Researcher: The target is an AlpA family phage regulatory protein from Mycobacteriaceae, possibly a single domain of it, and the binder is a nanobody.

Target sequence: MTTDLLRTKQVTLQTGIPEGTLRWWRHCNEGPPSFKLGKKTVVYPADKLALWIASNEAVSTKGAL

Starting nanobody: EVQLVESGGGVVQPGGSLRLSCAASGFTDSILAMYWYRQAAGIERELIASIMLGGLRVYVDSVKGRFTISRDNSENTMYLQMNSLRAEDTGLYYCAAAASRGYGGLGNYWGQGTLVTVSS

The predicted pose of the binder on its target:
């Protein structure tokens, strides 16, 4: 199991998804899985990010492929 | 048109090696991530390796240390180097890519698959 945890900016650097988009998705309970590490630090597990991106066409693609 | 074309599959003995290639073409936007899946007979398709635009690589435990995903940034070509192959690695191997669509969504695209048979 990978244990890499990414901050929002790191997800943007790895995927190109804008930080604002990631924050909006968190507000809407959408987007890659994340959790708080401690009280205020939001992190994204790298393995769950990869799975989310790979399954995204079924859930979050706006319009058709 | 968007296309993903896998190649490099074949028959190999246990302990052997193969290198799979995936050529991506027709994408108008950045490919955010590319993946390899495999599907053995009677089993659900399994994501085994991924590489993100920024270079982050993610593997499932069953292939860590044996398989290496890589990407040629200039040509949108992805590779899977498979070493120390085992009979349980037998299956269809699919290339996939996630790309940004022009209206803000994401799309996942799939290749046709290339067969890998590991037999003694």
């Amino acid at each position: 199991m990978t244990t890499d945890l990414l901050r929002t900016k790191q997800v943007t650097l790895q995927t190109g998804i804008p930080e604002g988009t990631l924050r909006w998705w968190r507000h809407c309970n959408e987007g890659p899985p994340s959790f708080k590490l401690g009280k205020k630090t939001v992190v994204y597990p790298a393995d769950k990010l990869a799975l989310w991106i790979a399954s995204n066409e079924a859930v979050s693609t706006k319009g058709a492929l | 048109e968007v296309q993903l074309v896998e190649s490099g599959g074949g028959v190999v003995q246990p302990g052997g090696s193969l290198r799979l290639s995936c050529a991506a073409s027709g994408f108008t936007d950045s490919i955010l991530a590319m993946y390899w899946y495999r599907q053995a007979a009677g089993i659900e398709r399994e994501l085994i390796a991924s590489i993100m635009l920024g270079g982050l690589r993610v593997y499932v435990d069953s292939v860590k240390g044996r398989f290496t995903i890589s990407r040629d940034n200039s040509e949108n070509t992805m590779y899977l180097q498979m070493n120390s192959l085992r009979a349980e690695d037998t299956g269809l191997y699919y290339c996939a890519a996630a790309a940004s669509r022009g209206y803000g969504g994401l799309g996942n695209y799939w290749g046709q698959g290339t067969l890998v048979t590991v037999s003694s």

Where do they meet?

Modeller: At a largely helical site, around target Q14 and T15 and the stretch from A46 to V59. All structures and outcomes here are computed, and none reflects a measured affinity. Numbering is sequential along each chain, with no antibody scheme. Each mutant alters the template, meaning the best nanobody so far.

Researcher: In binder CDR2, G54 shares a backbone hydrogen bond with target Q14, while L106 in CDR3 rests on target W52 and N56. Would dropping G54→N/L106→S mean missing a better binder?

Modeller: No, predicted binding falls sharply. No reliable pose emerges, so contacts cannot explain it. Losing glycine's flexibility or leucine's nonpolar surface could be responsible.

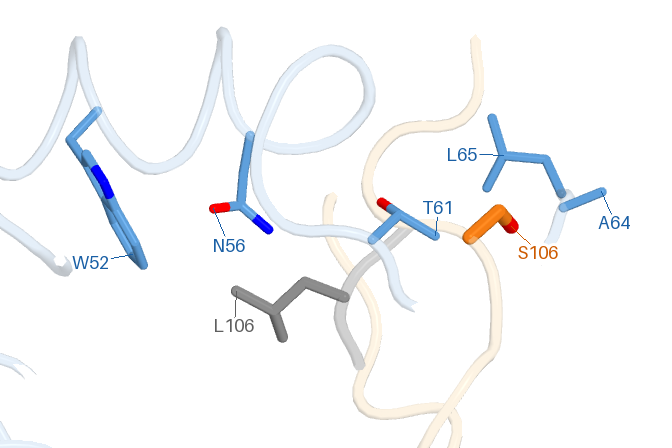
L106→S overlaid on the template's pose near target W52 and N56, with the old side chain gray, the new one orange and target residues blue. Dashes in these pictures mark polar contacts in a single prediction; the text follows the consensus of the predictions, so the two can differ.

Researcher: Binder G55 hydrogen-bonds through its backbone to target Q14. Does G55→Y damage the interface?

Modeller: Yes, binding is predicted to suffer badly. The mutant's placement is uncertain, but this part of CDR2 may need a backbone shape or a close approach that tyrosine cannot manage.

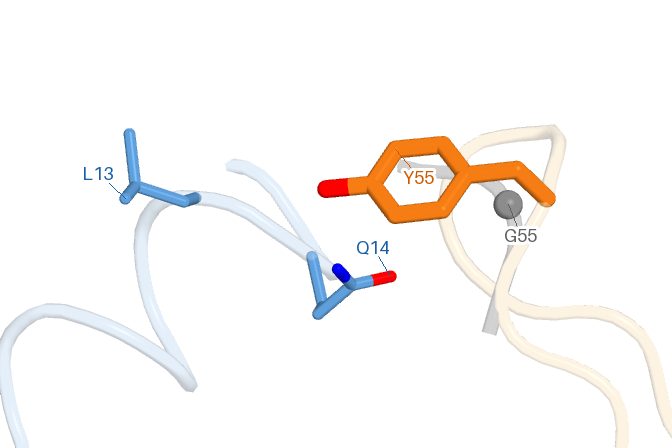
G55→Y overlaid on the template's pose beside target L13 and Q14.

Researcher: Binder L32, in CDR1, touches target T15 and I17, and M52, in CDR2, touches target Q14, L49 and A50. What does L32→I/M52→F do to affinity?

Modeller: It raises predicted affinity, and this becomes the template. I32 meets target T15 and I53, while F52 keeps methionine's partners and also reaches target I53. Fuller burial of that nonpolar side chain may explain the gain, though neither change can be credited alone.

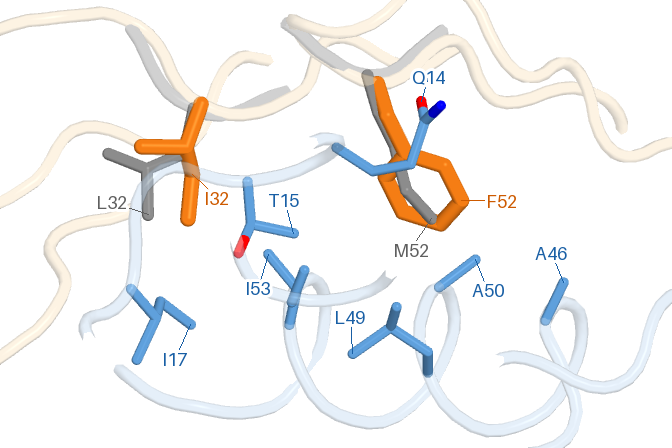
L32→I/M52→F among target Q14, T15, L49, A50 and I53.

Researcher: Binder Y59, in CDR2, has no lasting contact. N108, in CDR3, bonds to the backbone of target I53 and lies against A54. Would I miss a better binder by skipping Y59→R/N108→D?

Modeller: No, modelled binding declines. The pose shifts, and D108 only grazes target A54 and N56. Aspartate lacks asparagine's hydrogen-bond donor, a plausible cause, although R59 could contribute.

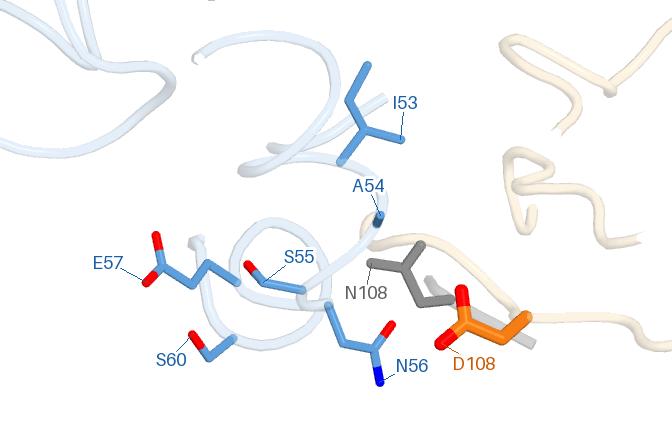
N108→D near target I53, A54 and N56.

Researcher: In CDR3, L106 now contacts target W52, I53 and N56, and Y109 brushes target S60. Does L106→F/Y109→T harm the interface?

Modeller: No, binding is expected to hold about level, and the template stays. F106 meets target W52, I53 and A58, while T109 makes no steady contact. One nonpolar side chain seems able to replace another at binder position 106.

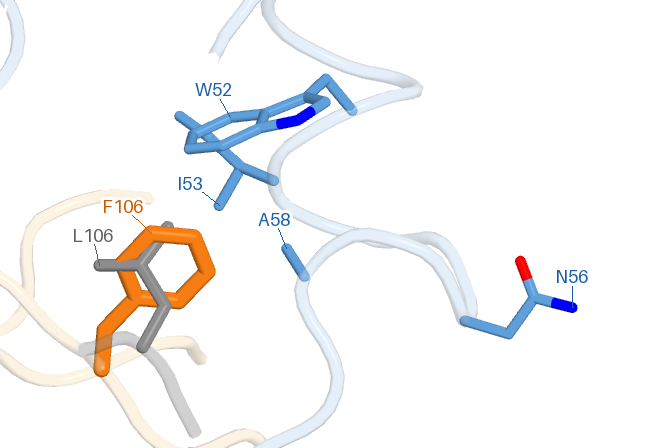
L106→F beside target W52, I53, N56 and A58.

Researcher: Binder Y35, in CDR1, sits against target I53 and A54 and hydrogen-bonds to the latter's backbone. How does Y35→F affect affinity?

Modeller: Predicted affinity rises, so F35 joins the template. The hydrogen bond goes with the hydroxyl, but the ring keeps both neighbours and adds target A50. This nonpolar patch probably suits a plain ring better, since burying a hydroxyl can cost more than its bond repays.

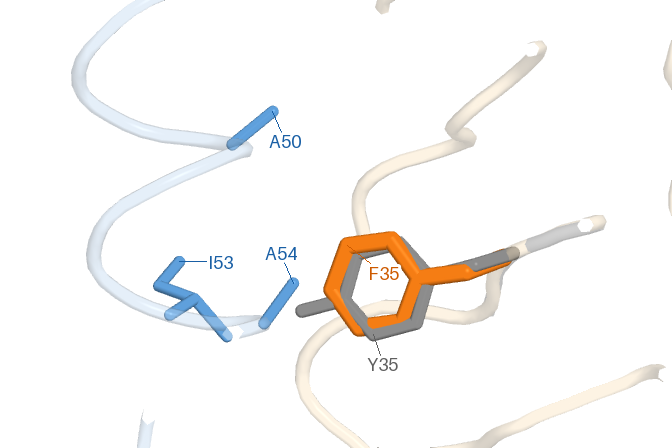
Y35→F against target A50, I53 and A54.

Researcher: F35→K replaces that ring on target A50, I53 and A54. If I leave it out, do I lose a better binder?

Modeller: No, computed binding is far weaker. The nanobody shifts, K35 hardly reaches target I53 and A54, and binder N108 loses a bond to target A54. A flexible, charged side chain is probably a poor cover for this patch.

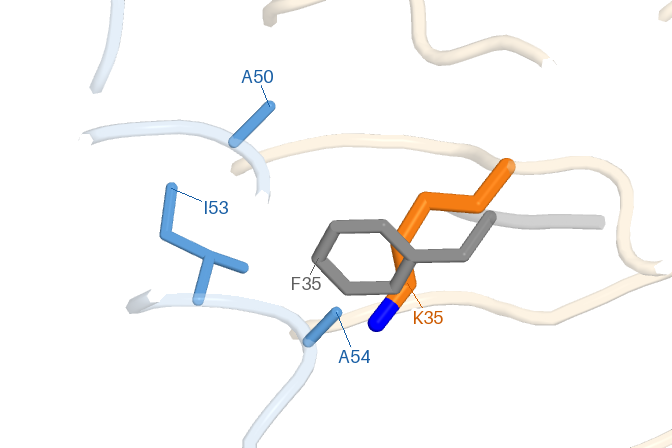
F35→K with target A50, I53 and A54.

Researcher: Binder I32 lies against target T15 and I53. Can you tell me whether I32→Y damages the interface?

Modeller: It does, with weaker predicted binding. Y32 keeps target T15 but loses I53, suggesting that the long ring cannot bridge the two as compact isoleucine does.

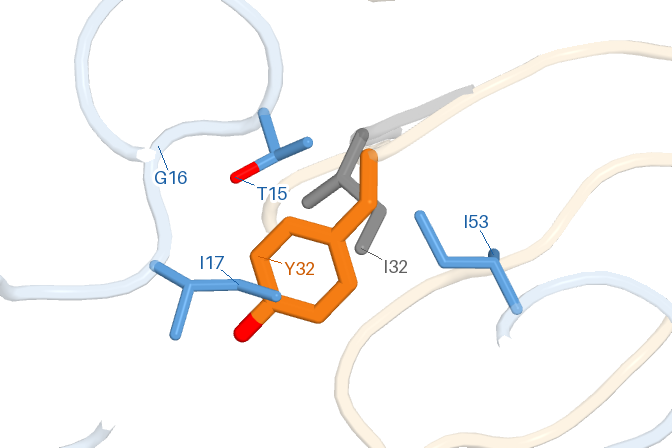
I32→Y near target T15, I17 and I53.

Researcher: I32→V/G54→D alters that same contact with target T15 and I53, plus the glycine bonded to target Q14. What happens to affinity?

Modeller: It drops steeply in the prediction. V32 keeps both partners, and D54 keeps the backbone bond while touching target L13 and Q14, but binder G55 loses its bond to target Q14. I suspect aspartate distorts the loop, though valine's share isn't separated.

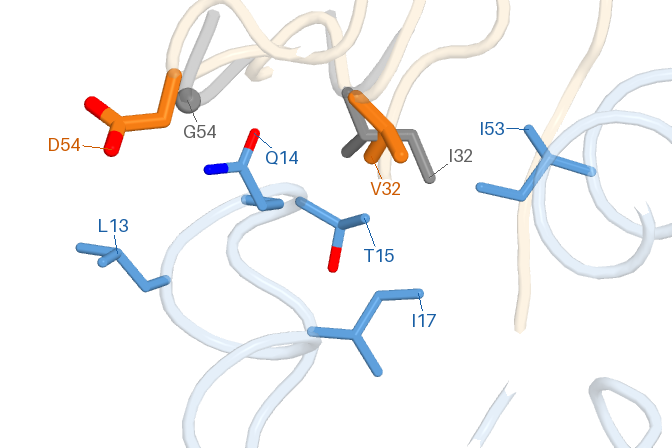
I32→V/G54→D with target L13, Q14, T15 and I53.

Researcher: In this template, binder N108 bonds to the target backbone at I53, A54 and N56. Would dropping N108→F mean passing over a better binder?

Modeller: No, predicted binding declines. F108 rests on target A54 without those bonds, and the pose moves, parting binder I32 from target T15 and binder L106 from target W52. Hydrogen bonding here probably helps position CDR3.

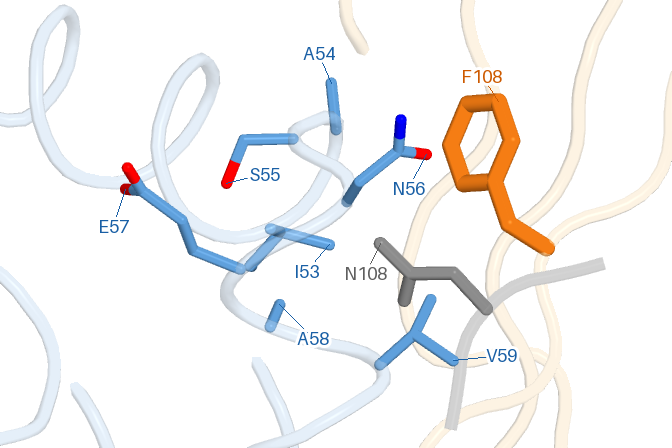
N108→F beside target I53, A54 and N56.

Researcher: Binder L53, in CDR2, pairs backbone to backbone with target Q14. Does L53→H hurt the interface?

Modeller: No, modelled binding is about the same, and the template keeps leucine. H53 makes the same bond, presumably because that bond depends little on the side chain.

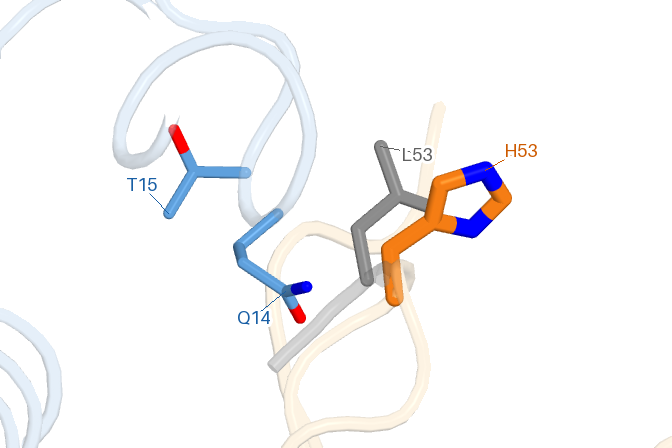
L53→H next to target Q14 and T15.

Researcher: With binder I32 on target T15 and I53, and binder Y109 just reaching target S60, what does I32→Q/Y109→T do to affinity?

Modeller: It greatly reduces predicted affinity. Q32 only skims target Q14, T15 and G16, T109 has no stable partner, and binder L106 leaves target W52. Polar glutamine is the likelier cause, since Y109→T is tolerated alongside L106→F.

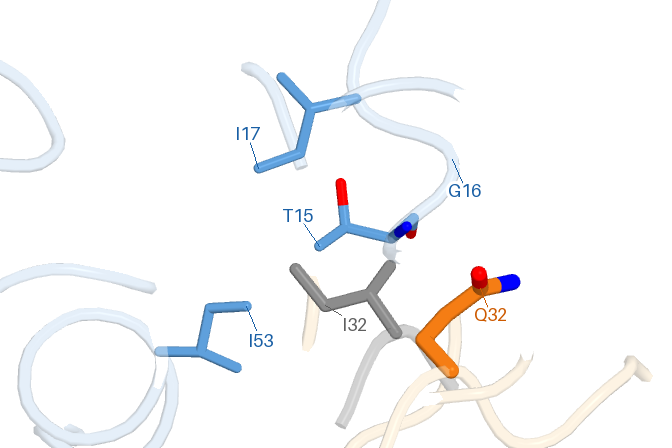
I32→Q near target T15, G16 and I53.

Researcher: Binder L56, in CDR2, touches target L6 and Q14, with a backbone bond to the latter. Binder N108 holds the target backbone at I53, A54 and N56. Would omitting L56→V/N108→A cost me a better binder?

Modeller: No, expected binding is much weaker. In a shifted pose, V56 keeps target Q14 but loses L6, and A108 simply touches target E57. Both shorter side chains give up contacts, so either or both could be responsible.

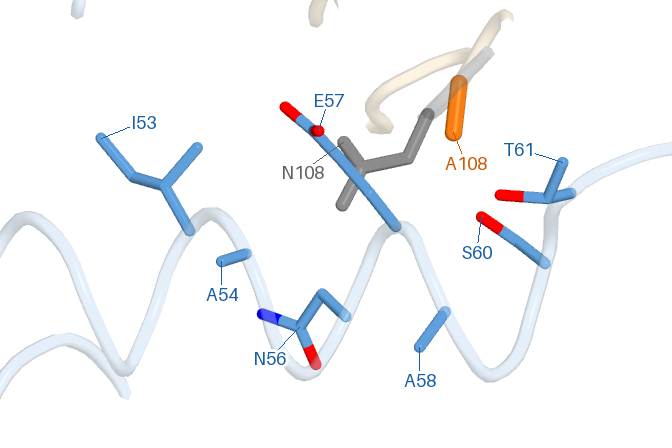
N108→A among target I53, A54, N56 and E57.

Researcher: Binder F35 covers target A50, I53 and A54, whereas R101 in CDR3 has no persistent contact. Does F35→Y/R101→L damage the interface?

Modeller: Yes, binding is predicted to suffer. Y35 loses target A50, L101 finds no steady partner, and binder N108 loses its bond to target A54. The earlier Y35→F comparison points to the hydroxyl, without clearing L101.

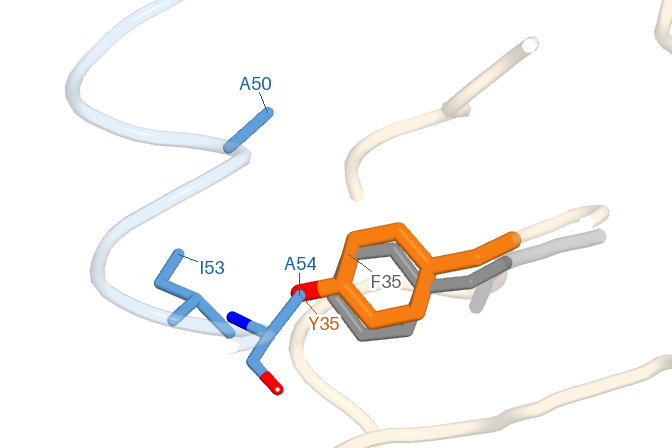
F35→Y against target A50, I53 and A54.

Researcher: Binder L53 has its backbone bond to target Q14, and binder N108 its bonds to target I53, A54 and N56. What does L53→R/N108→H do to affinity?

Modeller: It raises predicted affinity greatly, and both changes enter the template. R53 keeps the backbone bond. H108 bonds to the backbone of target I53 and lies against A54, S55 and V59. The pose shifts, with binder L106 leaving target W52 for A58 and L65. Histidine may help by combining a donor with a ring's packing surface, but arginine's contribution isn't separated.

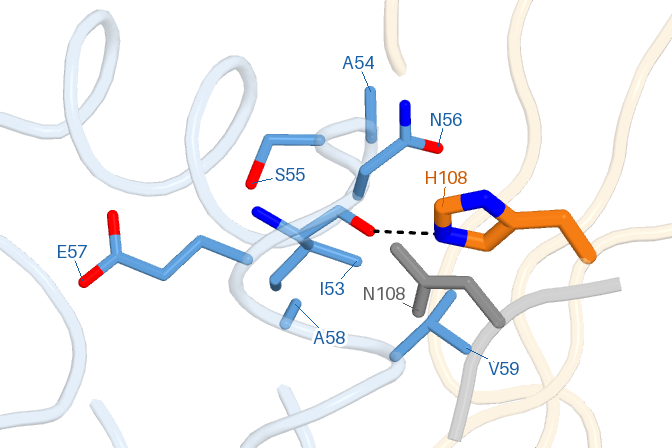
N108→H with target I53, A54, S55 and V59.

Researcher: G54→L/L106→Y replaces the glycine bonded to target Q14 and the leucine now on target A58 and L65. Would dropping it mean missing a better binder?

Modeller: No, computed binding falls a long way. L54 touches target L13, and Y106 meets target I17 and I53. Binder positions 53, 54 and 55 lose their bonds to target Q14. That suggests a disturbed CDR2 loop, though Y106 may also matter.

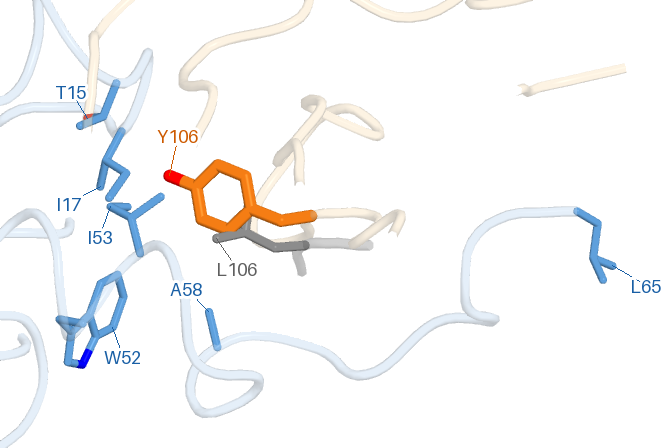
L106→Y among target I17, I53, A58 and L65.

Researcher: Binder S50, in CDR2, lightly touches target A50, and G105, in CDR3, grazes target T61 and L65. Does S50→Y/G105→D harm the interface?

Modeller: Yes, predicted binding suffers severely. Y50 settles against target A50, and D105 scarcely meets target V59. Binder F35, L106 and H108 lose target I53, L65 and S55, respectively. Either larger side chain might push its neighbours out of place.

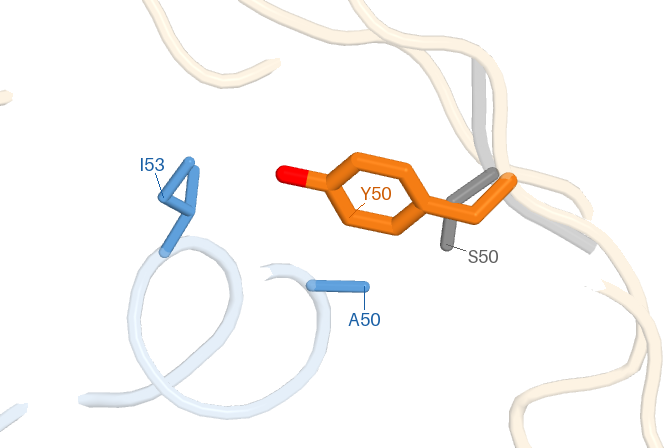
S50→Y beside target A50 and I53.

Researcher: Which design ranks highest overall?

Modeller: The one carrying L32→I/Y35→F/M52→F/L53→R/N108→H. Its interface is confidently modelled, and its predicted binding is far better than the starting nanobody's.

Its sequence is: EVQLVESGGGVVQPGGSLRLSCAASGFTDSIIAMFWYRQAAGIERELIASIFRGGLRVYVDSVKGRFTISRDNSENTMYLQMNSLRAEDTGLYYCAAAASRGYGGLGHYWGQGTLVTVSS

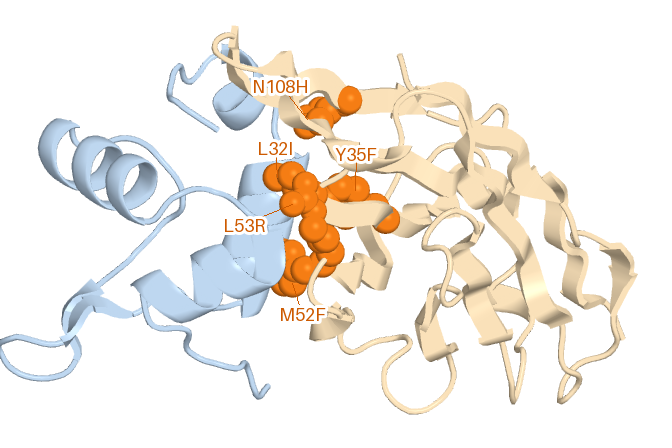
The whole final complex, with the target pale blue, the binder pale orange and side chains that differ from the start as orange spheres.

Researcher: What does this target want from a binder?

Modeller: The predictions favor nonpolar cover around target A50, I53 and A54, with phenylalanine at binder position 35 and the pair I32 and F52 also reaching target T15. Binder L47 and V58 add packing on the target's A46 to L51 stretch.

They also favor a CDR2 backbone that hydrogen-bonds to target Q14, with glycines at binder positions 54 and 55 and a leucine at 56 reaching target L6. Binder position 53 keeps its bond with leucine, histidine or arginine. In CDR3, they favor a nonpolar residue at 106 and a hydrogen-bond donor at 108, with H108 ranking best in company with R53.

On the binder, they argue against lysine or tyrosine at 35, tyrosine at 32 or 55, and phenylalanine at 108. Paired changes warn, less directly, against glutamine at 32, replacing G54, aspartate or alanine at 108, and enlarging S50 and G105 together.